# Swaps in a minibinder against a bacterial four-helix bundle

The target is a bacterial four-helix bundle protein, possibly a single domain of it.

Target sequence: MTSQIRRACVSIPANIAEGCGRDGNAELSRFLQIALGSATELEYHVLLARDLDMLTAKDHDWLNSQIDEITKMLISLIQKIRQS

The site is mostly helical, drawing on target residues 1 to 42 and 59 to 81, and includes a loop from R22 to G24. The binder is a 73-residue minibinder, and at the outset the model cannot place it reliably on the target.

Starting design: MKEIIKLLPKILKNLAYPLAKISDSIEAKIYEEGDYFYFVFYEDDEDEKIKFELEIDVNNPNKAKYKIEIKKN

Here is the predicted structure of the unmutated complex.
């Protein structure tokens, strides 16, 4: 479980960096969608960690709030790129 | 492209700072030097260590560099 959180945590910035290094908006959008999927995966693992008493409810709520902001930013970016 | 550049530091701060606060085994740092933005993530687990380092040139984000190392104990 910790390994899954850790891998999701680095997958988000890694996929953003891959998208930035690619040519064209289509590739950027594709890697941002992968990063969005990793953020969703992280959200699930953080919830599971709370249910297994590895995180307090307070820490889960705070972390989940931060992940939710990341998700909203990624969705907004993807939509803007598709409208271009 | 400019919107993505402006959002990357916030995205990484929203990810790194909470995780570093709730786990003693996680160390995450974000810092800026000139036109470069750096994200560094270290995690030390009983079974393995992970190092992730990201370097972004704010003026040339398509040349972003990252490195992942996984080392077993």
């Amino acid at each position: 479980m910790t390994s899954q959180i850790r891998r999701a945590c680095v997958s988000i910035p890694a996929n953003i960096a891959e998208g930035c290094g690619r040519d064209g908006n289509a590739e950027l959008s594709r890697f941002l969608q992968i990063a969005l999927g990793s953020a969703t995966e992280l959200e699930y693992h953080v919830l599971l960690a709370r249910d297994l008493d590895m995180l307090t409810a307070k820490d889960h709520d705070w972390l989940n709030s931060q992940i939710d902001e990341i998700t909203k930013m990624l969705i907004s970016l993807i939509q803007k790129i598709r409208q271009s | 492209m400019k919107e993505i550049i402006k959002l990357l530091p916030k995205i990484l701060k929203n990810l790194a700072y909470p995780l570093a606060k709730i786990s003693d085994s996680i160390e995450a740092k974000i810092y800026e030097e000139g036109d470069y933005f750096y994200f560094v993530f270290y995690e030390d687990d009983e079974d393995e260590k992970i190092k992730f380092e990201l370097e972004i040139d704010v003026n040339n984000p398509n040349k972003a560099k990252y490195k992942i190392e996984i080392k077993k104990n």

All structures and binding outcomes here are computed, not measured. Each mutant carries swaps made in the incumbent, the best binder so far, and is compared with it.

## Mutant 1

The swaps are E to I at position 43 and L to F at position 54. The predicted grip on the target tightens. A defined pose emerges, with I43 in binder strand 2 against target R6, and F54 in strand 3 over target A17 and C20. Both add nonpolar surface, though their separate contributions are unresolved here. This mutant becomes the incumbent.

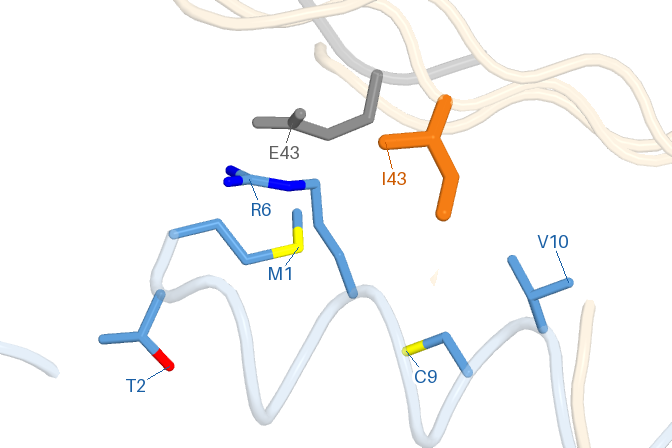
E to I at position 43, with the old side chain gray, the new one orange, and target M1, T2, R6, C9 and V10 blue. Throughout, dashed lines are the polar contacts of just the one model drawn; the description keeps to bonds found in a majority of the models.

## Mutant 2

The swaps are D to Q at position 47 and F to K at position 54. Our model suggests that they severely hinder recognition of the target. In the incumbent, loop residue D47 forms a salt bridge with target R6, and F54 covers target A17 and C20. The mutant cannot be placed reliably, perhaps because it loses a charge pair, brings a charge to a nonpolar patch, or both.

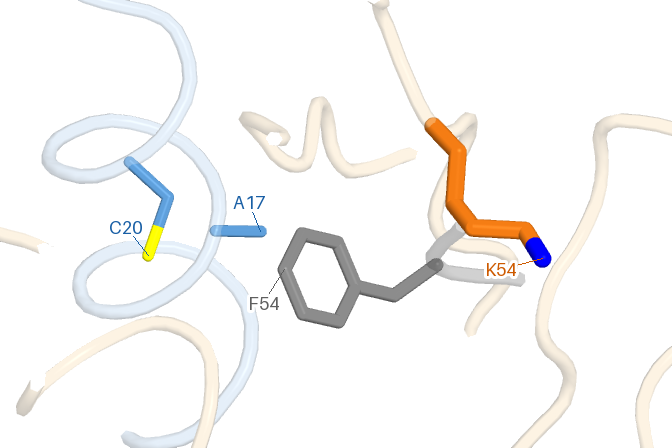
F to K at position 54, laid onto the earlier pose beside target A17 and C20.

## Mutant 3

With K to A at position 10 and N to P at position 62, the binder likely ranks alongside the incumbent in predicted binding. In binder helix 1, K10 rests against target M73, which alanine only grazes. Binder loop position 62 skims target C20 and G21 either way. Other contacts lapse without evident net cost, including the salt bridge from binder D47 to target R6. The incumbent stays.

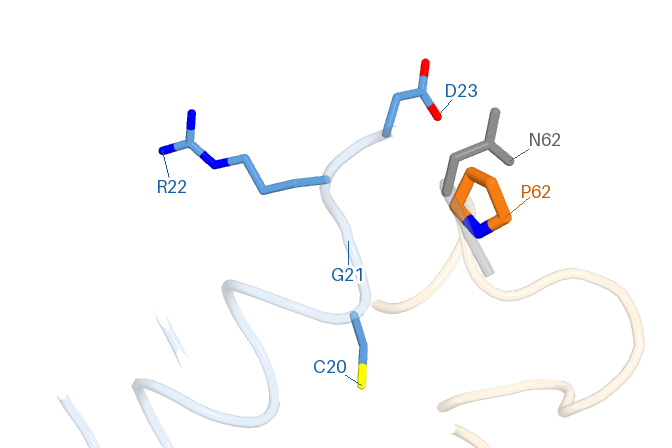
N to P at position 62, near target C20, G21, R22 and D23.

## Mutant 4

Together, L to I at position 15 and I to L at position 43 are expected to weaken binding. Binder L15, in helix 1, sits against target I12, P13 and I70, while binder I43 meets target R6. The mutant's pose is uncertain. Both swaps preserve size and hydrophobicity, so side-chain branching may matter at one or both positions.

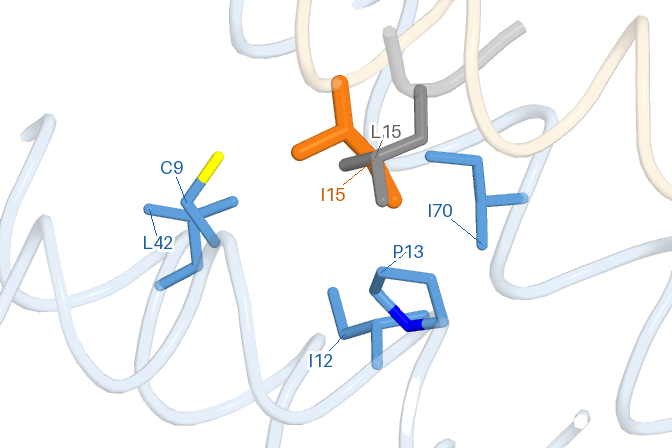
L to I at position 15, among target C9, I12, P13, L42 and I70.

## Mutant 5

The swaps are I to V at position 43 and I to R at position 50. Placed in the incumbent, they seem unfavorable to predicted binding. Both isoleucines touch target R6, and I50, in binder strand 3, also touches target V10. No dependable pose remains. Valine offers less surface, and the new arginine may repel target R6.

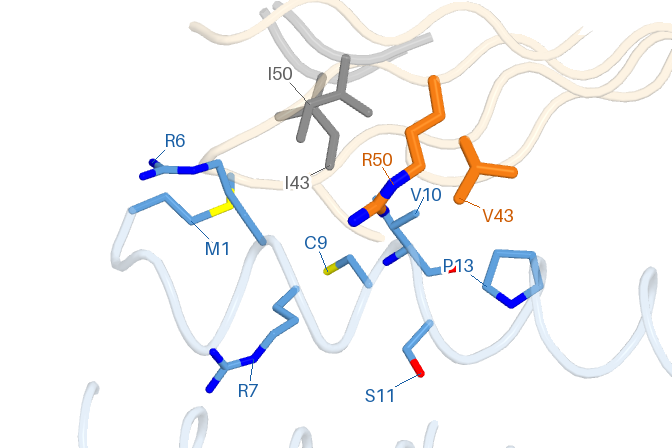
I to V at position 43 and I to R at position 50, laid onto the earlier pose near target R6, R7 and V10.

## Mutant 6

The swaps are L to V at position 19 and E to F at position 48. The modelled grip loosens. Binder L19, in helix 1, contacts target C9 and L63, while E48, in binder strand 3, forms a salt bridge with target R6. The mutant has no clear placement. Valine's shorter reach or the missing negative charge could be responsible.

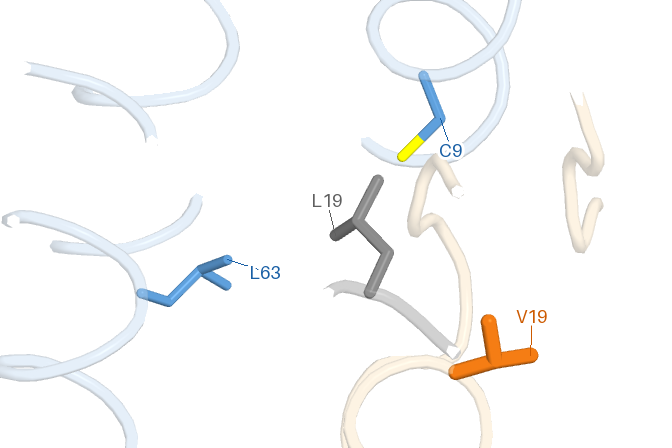
L to V at position 19, laid onto the earlier pose beside target C9 and L63.

## Mutant 7

Our model suggests that N to R at position 14 enhances recognition of the target. In binder helix 1, N14 lies against target I70 and M73. Arginine runs along target Q66, E69 and I70 and hydrogen bonds to Q66, and binder I11 gains contact with target I16. A long side chain with a charged tip plausibly suits this partly polar, partly nonpolar surface. The swap is carried forward.

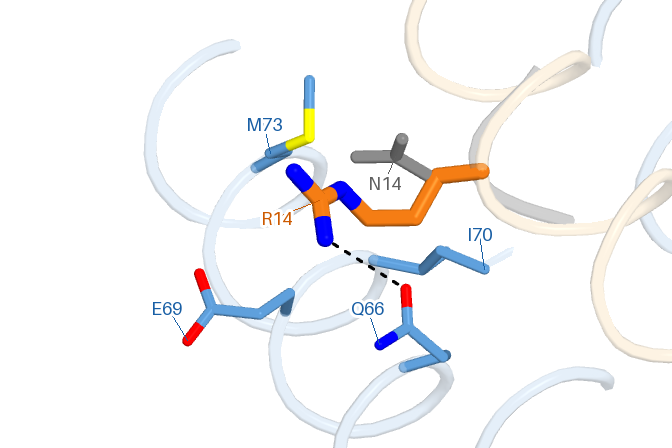
N to R at position 14, with target Q66, E69, I70 and M73.

## Mutant 8

With Y to W at position 66, the binder likely ranks below the incumbent in predicted binding. Either ring, in binder strand 4, lies against target A17 and E18 and hydrogen bonds to E18. Elsewhere, binder F39 gains target P13 and binder I11 loses target I16. These contacts do not clearly explain the decline.

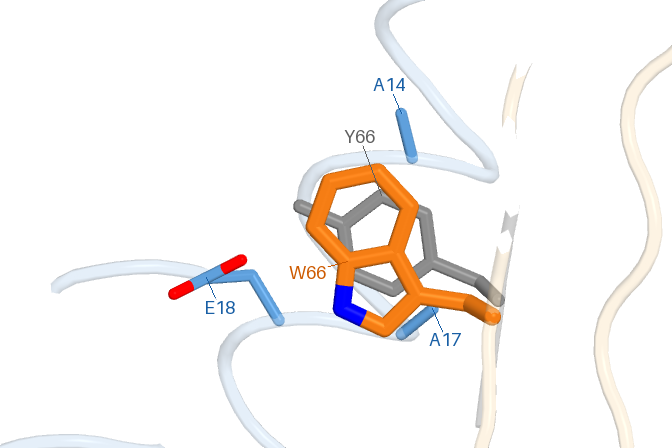
Y to W at position 66, beside target A14, A17 and E18.

## Mutant 9

L to N at position 15 is expected to weaken binding. Leucine fits against target I12, P13 and I70, whereas asparagine keeps no consistent contact and the binder adopts a different pose. A polar amide probably suits this hydrophobic patch poorly. Mutant 4 hints that shape could matter too.

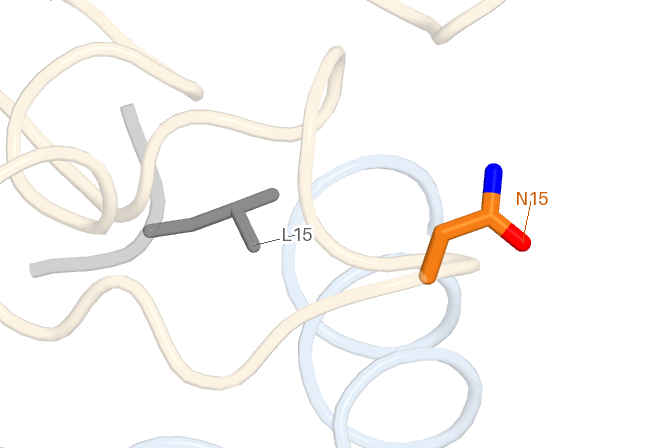
L to N at position 15, with the old binder laid onto the new pose and no target residue near enough to draw.

## Mutant 10

The swap is P to V at position 61. The computed grip loosens sharply. Binder P61 only brushes target C20 and G21, yet the valine mutant has no trustworthy pose. Direct contacts explain little here. Proline's restricted backbone may hold the binder loop in a useful shape.

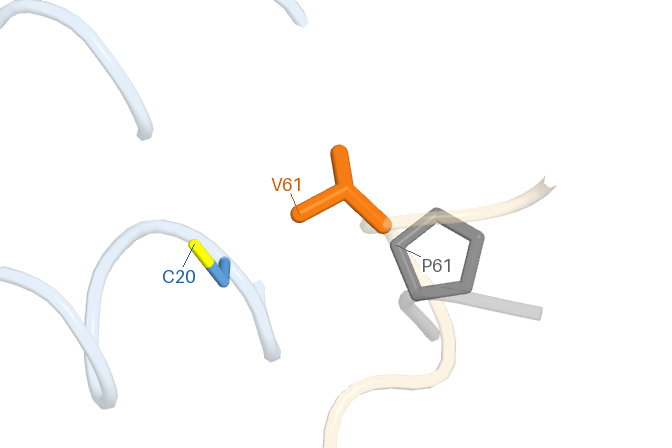
P to V at position 61, near target C20.

## Mutant 11

Our model suggests that N to F at position 62 greatly hinders recognition of the target. Binder N62 makes only glancing contact with target C20 and G21, and with phenylalanine the placement becomes uncertain. Since proline is tolerated here in mutant 3, the loop may prefer compact, turn-forming residues to a bulky ring.

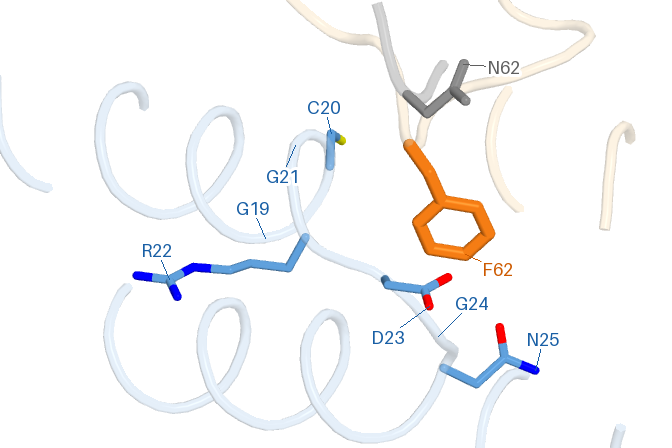
N to F at position 62, alongside target G19 through N25.

## Mutant 12

With F to L at position 54, the binder likely ranks far below the incumbent in predicted binding. Restoring the starting residue removes the ring from target A17 and C20, and the defined pose disappears. This isolates one swap from mutant 1 and shows that binder F54 matters, probably because a broad ring covers these small side chains better than leucine does.

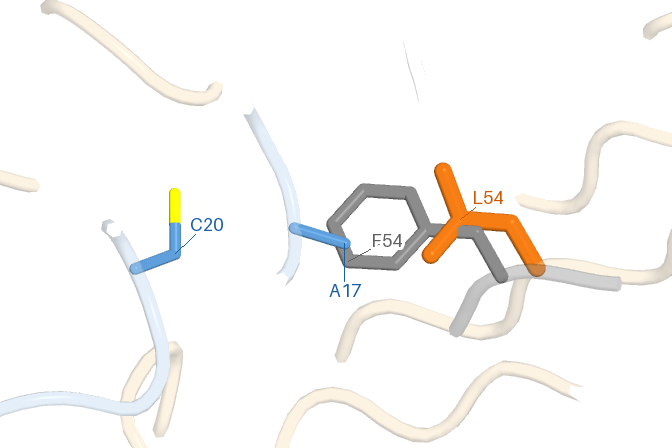
F to L at position 54, facing target A17 and C20.

## Mutant 13

L to E at position 7 is expected to improve binding. Both residues, in binder helix 1, lean on target L77. Binder L8, R14 and Y17 gain packing with target L32, M73 and W62, respectively, while binder M1, I11 and R14 lose it with target L28, I70 and Q66. Glutamate may suit a partly exposed position, but the contacts give no clear cause. This mutant is the new incumbent.

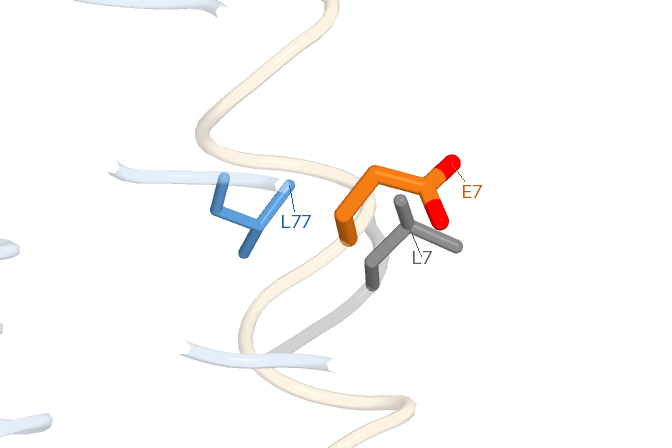
L to E at position 7, next to target L77.

## Mutant 14

The swaps are P to V at position 18 and Y to W at position 66. In the incumbent, they seem favorable to predicted binding. In binder helix 1, P18 touches target W62 and Q66, while valine reaches target L63, Q66 and I67. Binder W66 keeps the hydrogen bond to target E18 and adds target A14, and binder K21 gains target D59.

Replacing proline may regularize the helix and improve nonpolar packing. Tryptophan alone fares worse in mutant 8, but the background differs and valine is never tried alone, so the gain belongs to the pair. Both are kept.

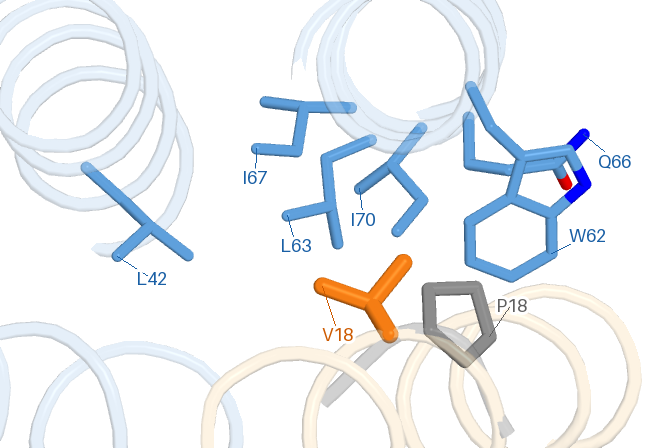
P to V at position 18, among target W62, L63, Q66 and I67.

## Mutant 15

The swap is N to F at position 62, now in the updated incumbent. The predicted grip loosens. Asparagine skims target R22 and D23, whereas phenylalanine settles against target G24 and L28. Binder M1 loses target G24, N25 and L28, although some contacts form elsewhere. Besides possibly straining its loop, the ring may displace the binder's N terminus.

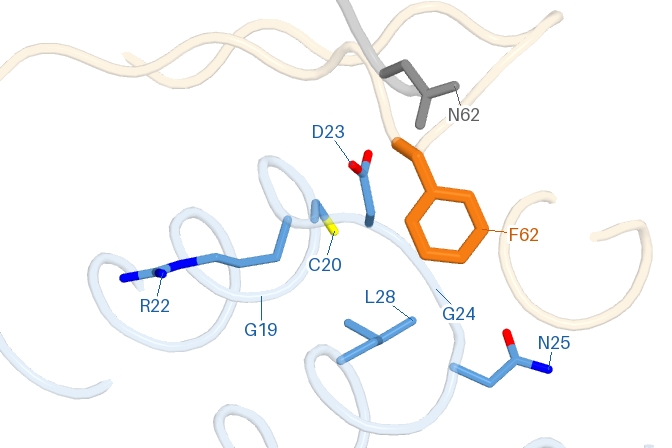
N to F at position 62, near target R22, D23, G24 and L28.

## Mutant 16

Our model suggests that L to F at position 19 has little effect on recognition of the target. The ring retains leucine's contact with target C9 and adds P13, while binder I4 and L8 lose target K80 and L77, respectively. Gain and loss may cancel. The incumbent keeps L19.

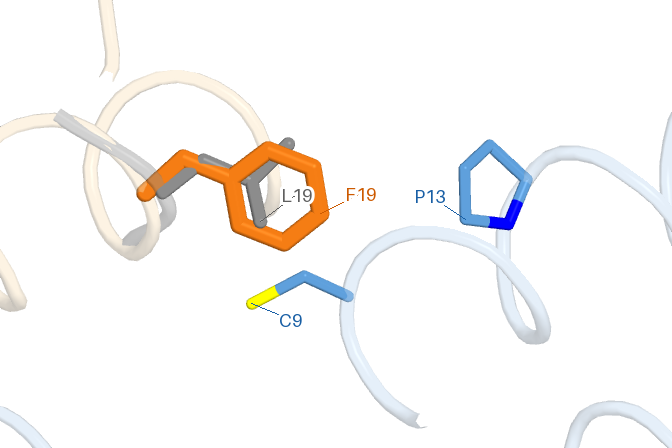
L to F at position 19, with target C9 and P13.

## Mutant 17

With D to T at position 45, the binder likely ranks far below the incumbent in predicted binding. D45, in binder strand 2, forms a salt bridge with target R6. Threonine still touches that arginine but cannot balance its charge, a likely reason for the drop. Among other shifts, binder L12 loses target I16 and binder V18 loses target I67.

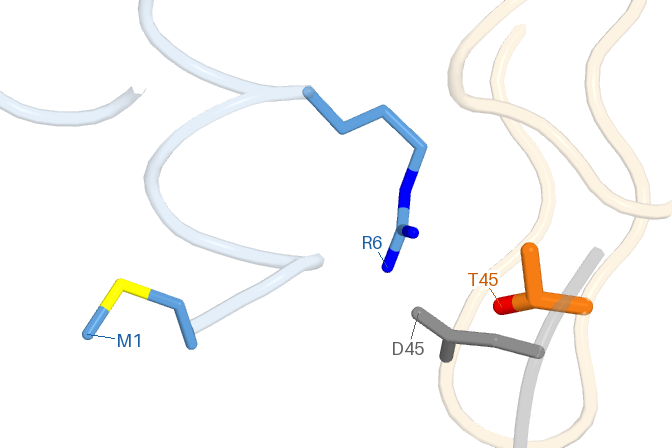
D to T at position 45, beside target M1 and R6.

## Mutant 18

A to R at position 64 is expected to weaken binding greatly. In the binder loop, A64 tucks against target C20, whereas arginine finds no lasting partner. Binder I4 and L8 also lose target L77. A long, charged side chain probably cannot fit where the methyl group sits, and the disturbance may spread to the helix.

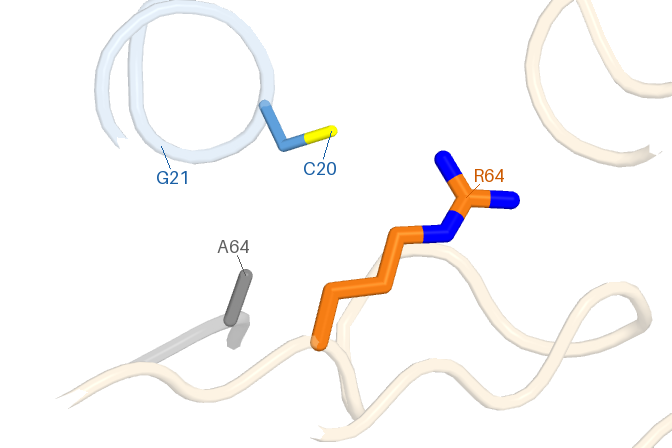
A to R at position 64, near target C20 and G21.

## Mutant 19

The swaps are M to P at position 1 and N to F at position 62. Added to the incumbent, they seem unfavorable to modelled binding. Binder M1 rests on target G24, N25 and L28, while proline holds no stable contact. Binder F62 again takes up target G24 and L28, and binder I4 trades target L77 and K80 for L28. Removing methionine does not rescue the ring, so competition between them is unlikely to be the whole explanation.

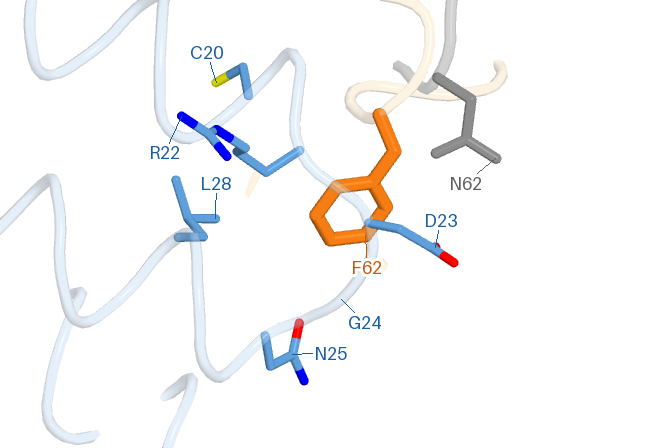
N to F at position 62, with target R22, D23, G24, N25 and L28.

## The final design

The best design is mutant 14, which ranks far above the start and has a confidently predicted interface. It differs from the start by E7, R14, V18, I43, F54 and W66.

Final sequence: MKEIIKELPKILKRLAYVLAKISDSIEAKIYEEGDYFYFVFYIDDEDEKIKFEFEIDVNNPNKAKWKIEIKKN

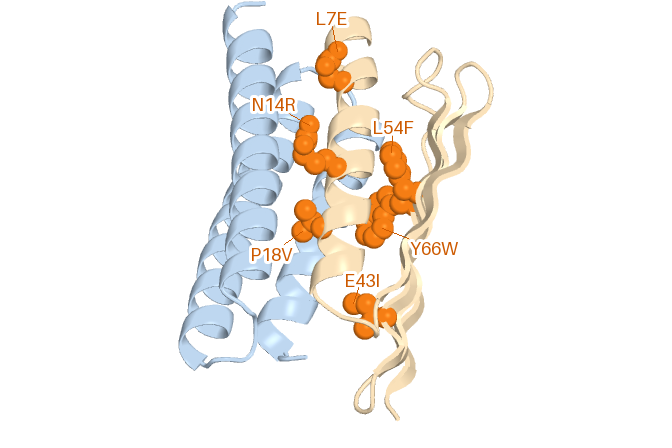
The final complex, with the target pale blue, the binder pale orange, and side chains that differ from the start as orange spheres.

## What this target wants from a binder

The predictions favor a helix and sheet that together cover the target's nonpolar surface. On the binder helix, that means leucine at 15 against target I12, P13 and I70, valine at 18 (favored together with tryptophan at 66), and leucine or phenylalanine at 19. At the margins, they favor glutamate at 7 and arginine at 14, which reaches target Q66.

On the sheet, they favor an aromatic ring at 54 over target A17 and C20. Target R6 is met by the binder's acidic D45, D47 and E48, with nonpolar I43 and I50 nearby, though only D45 is tested alone.

The predictions disfavor removing the charge at binder position 45, making 15 polar, or giving up the ring at 54. The binder loop near target C20 fares best with proline at 61, no phenylalanine at 62 and a small residue at 64, even where a larger side chain would touch more of the target.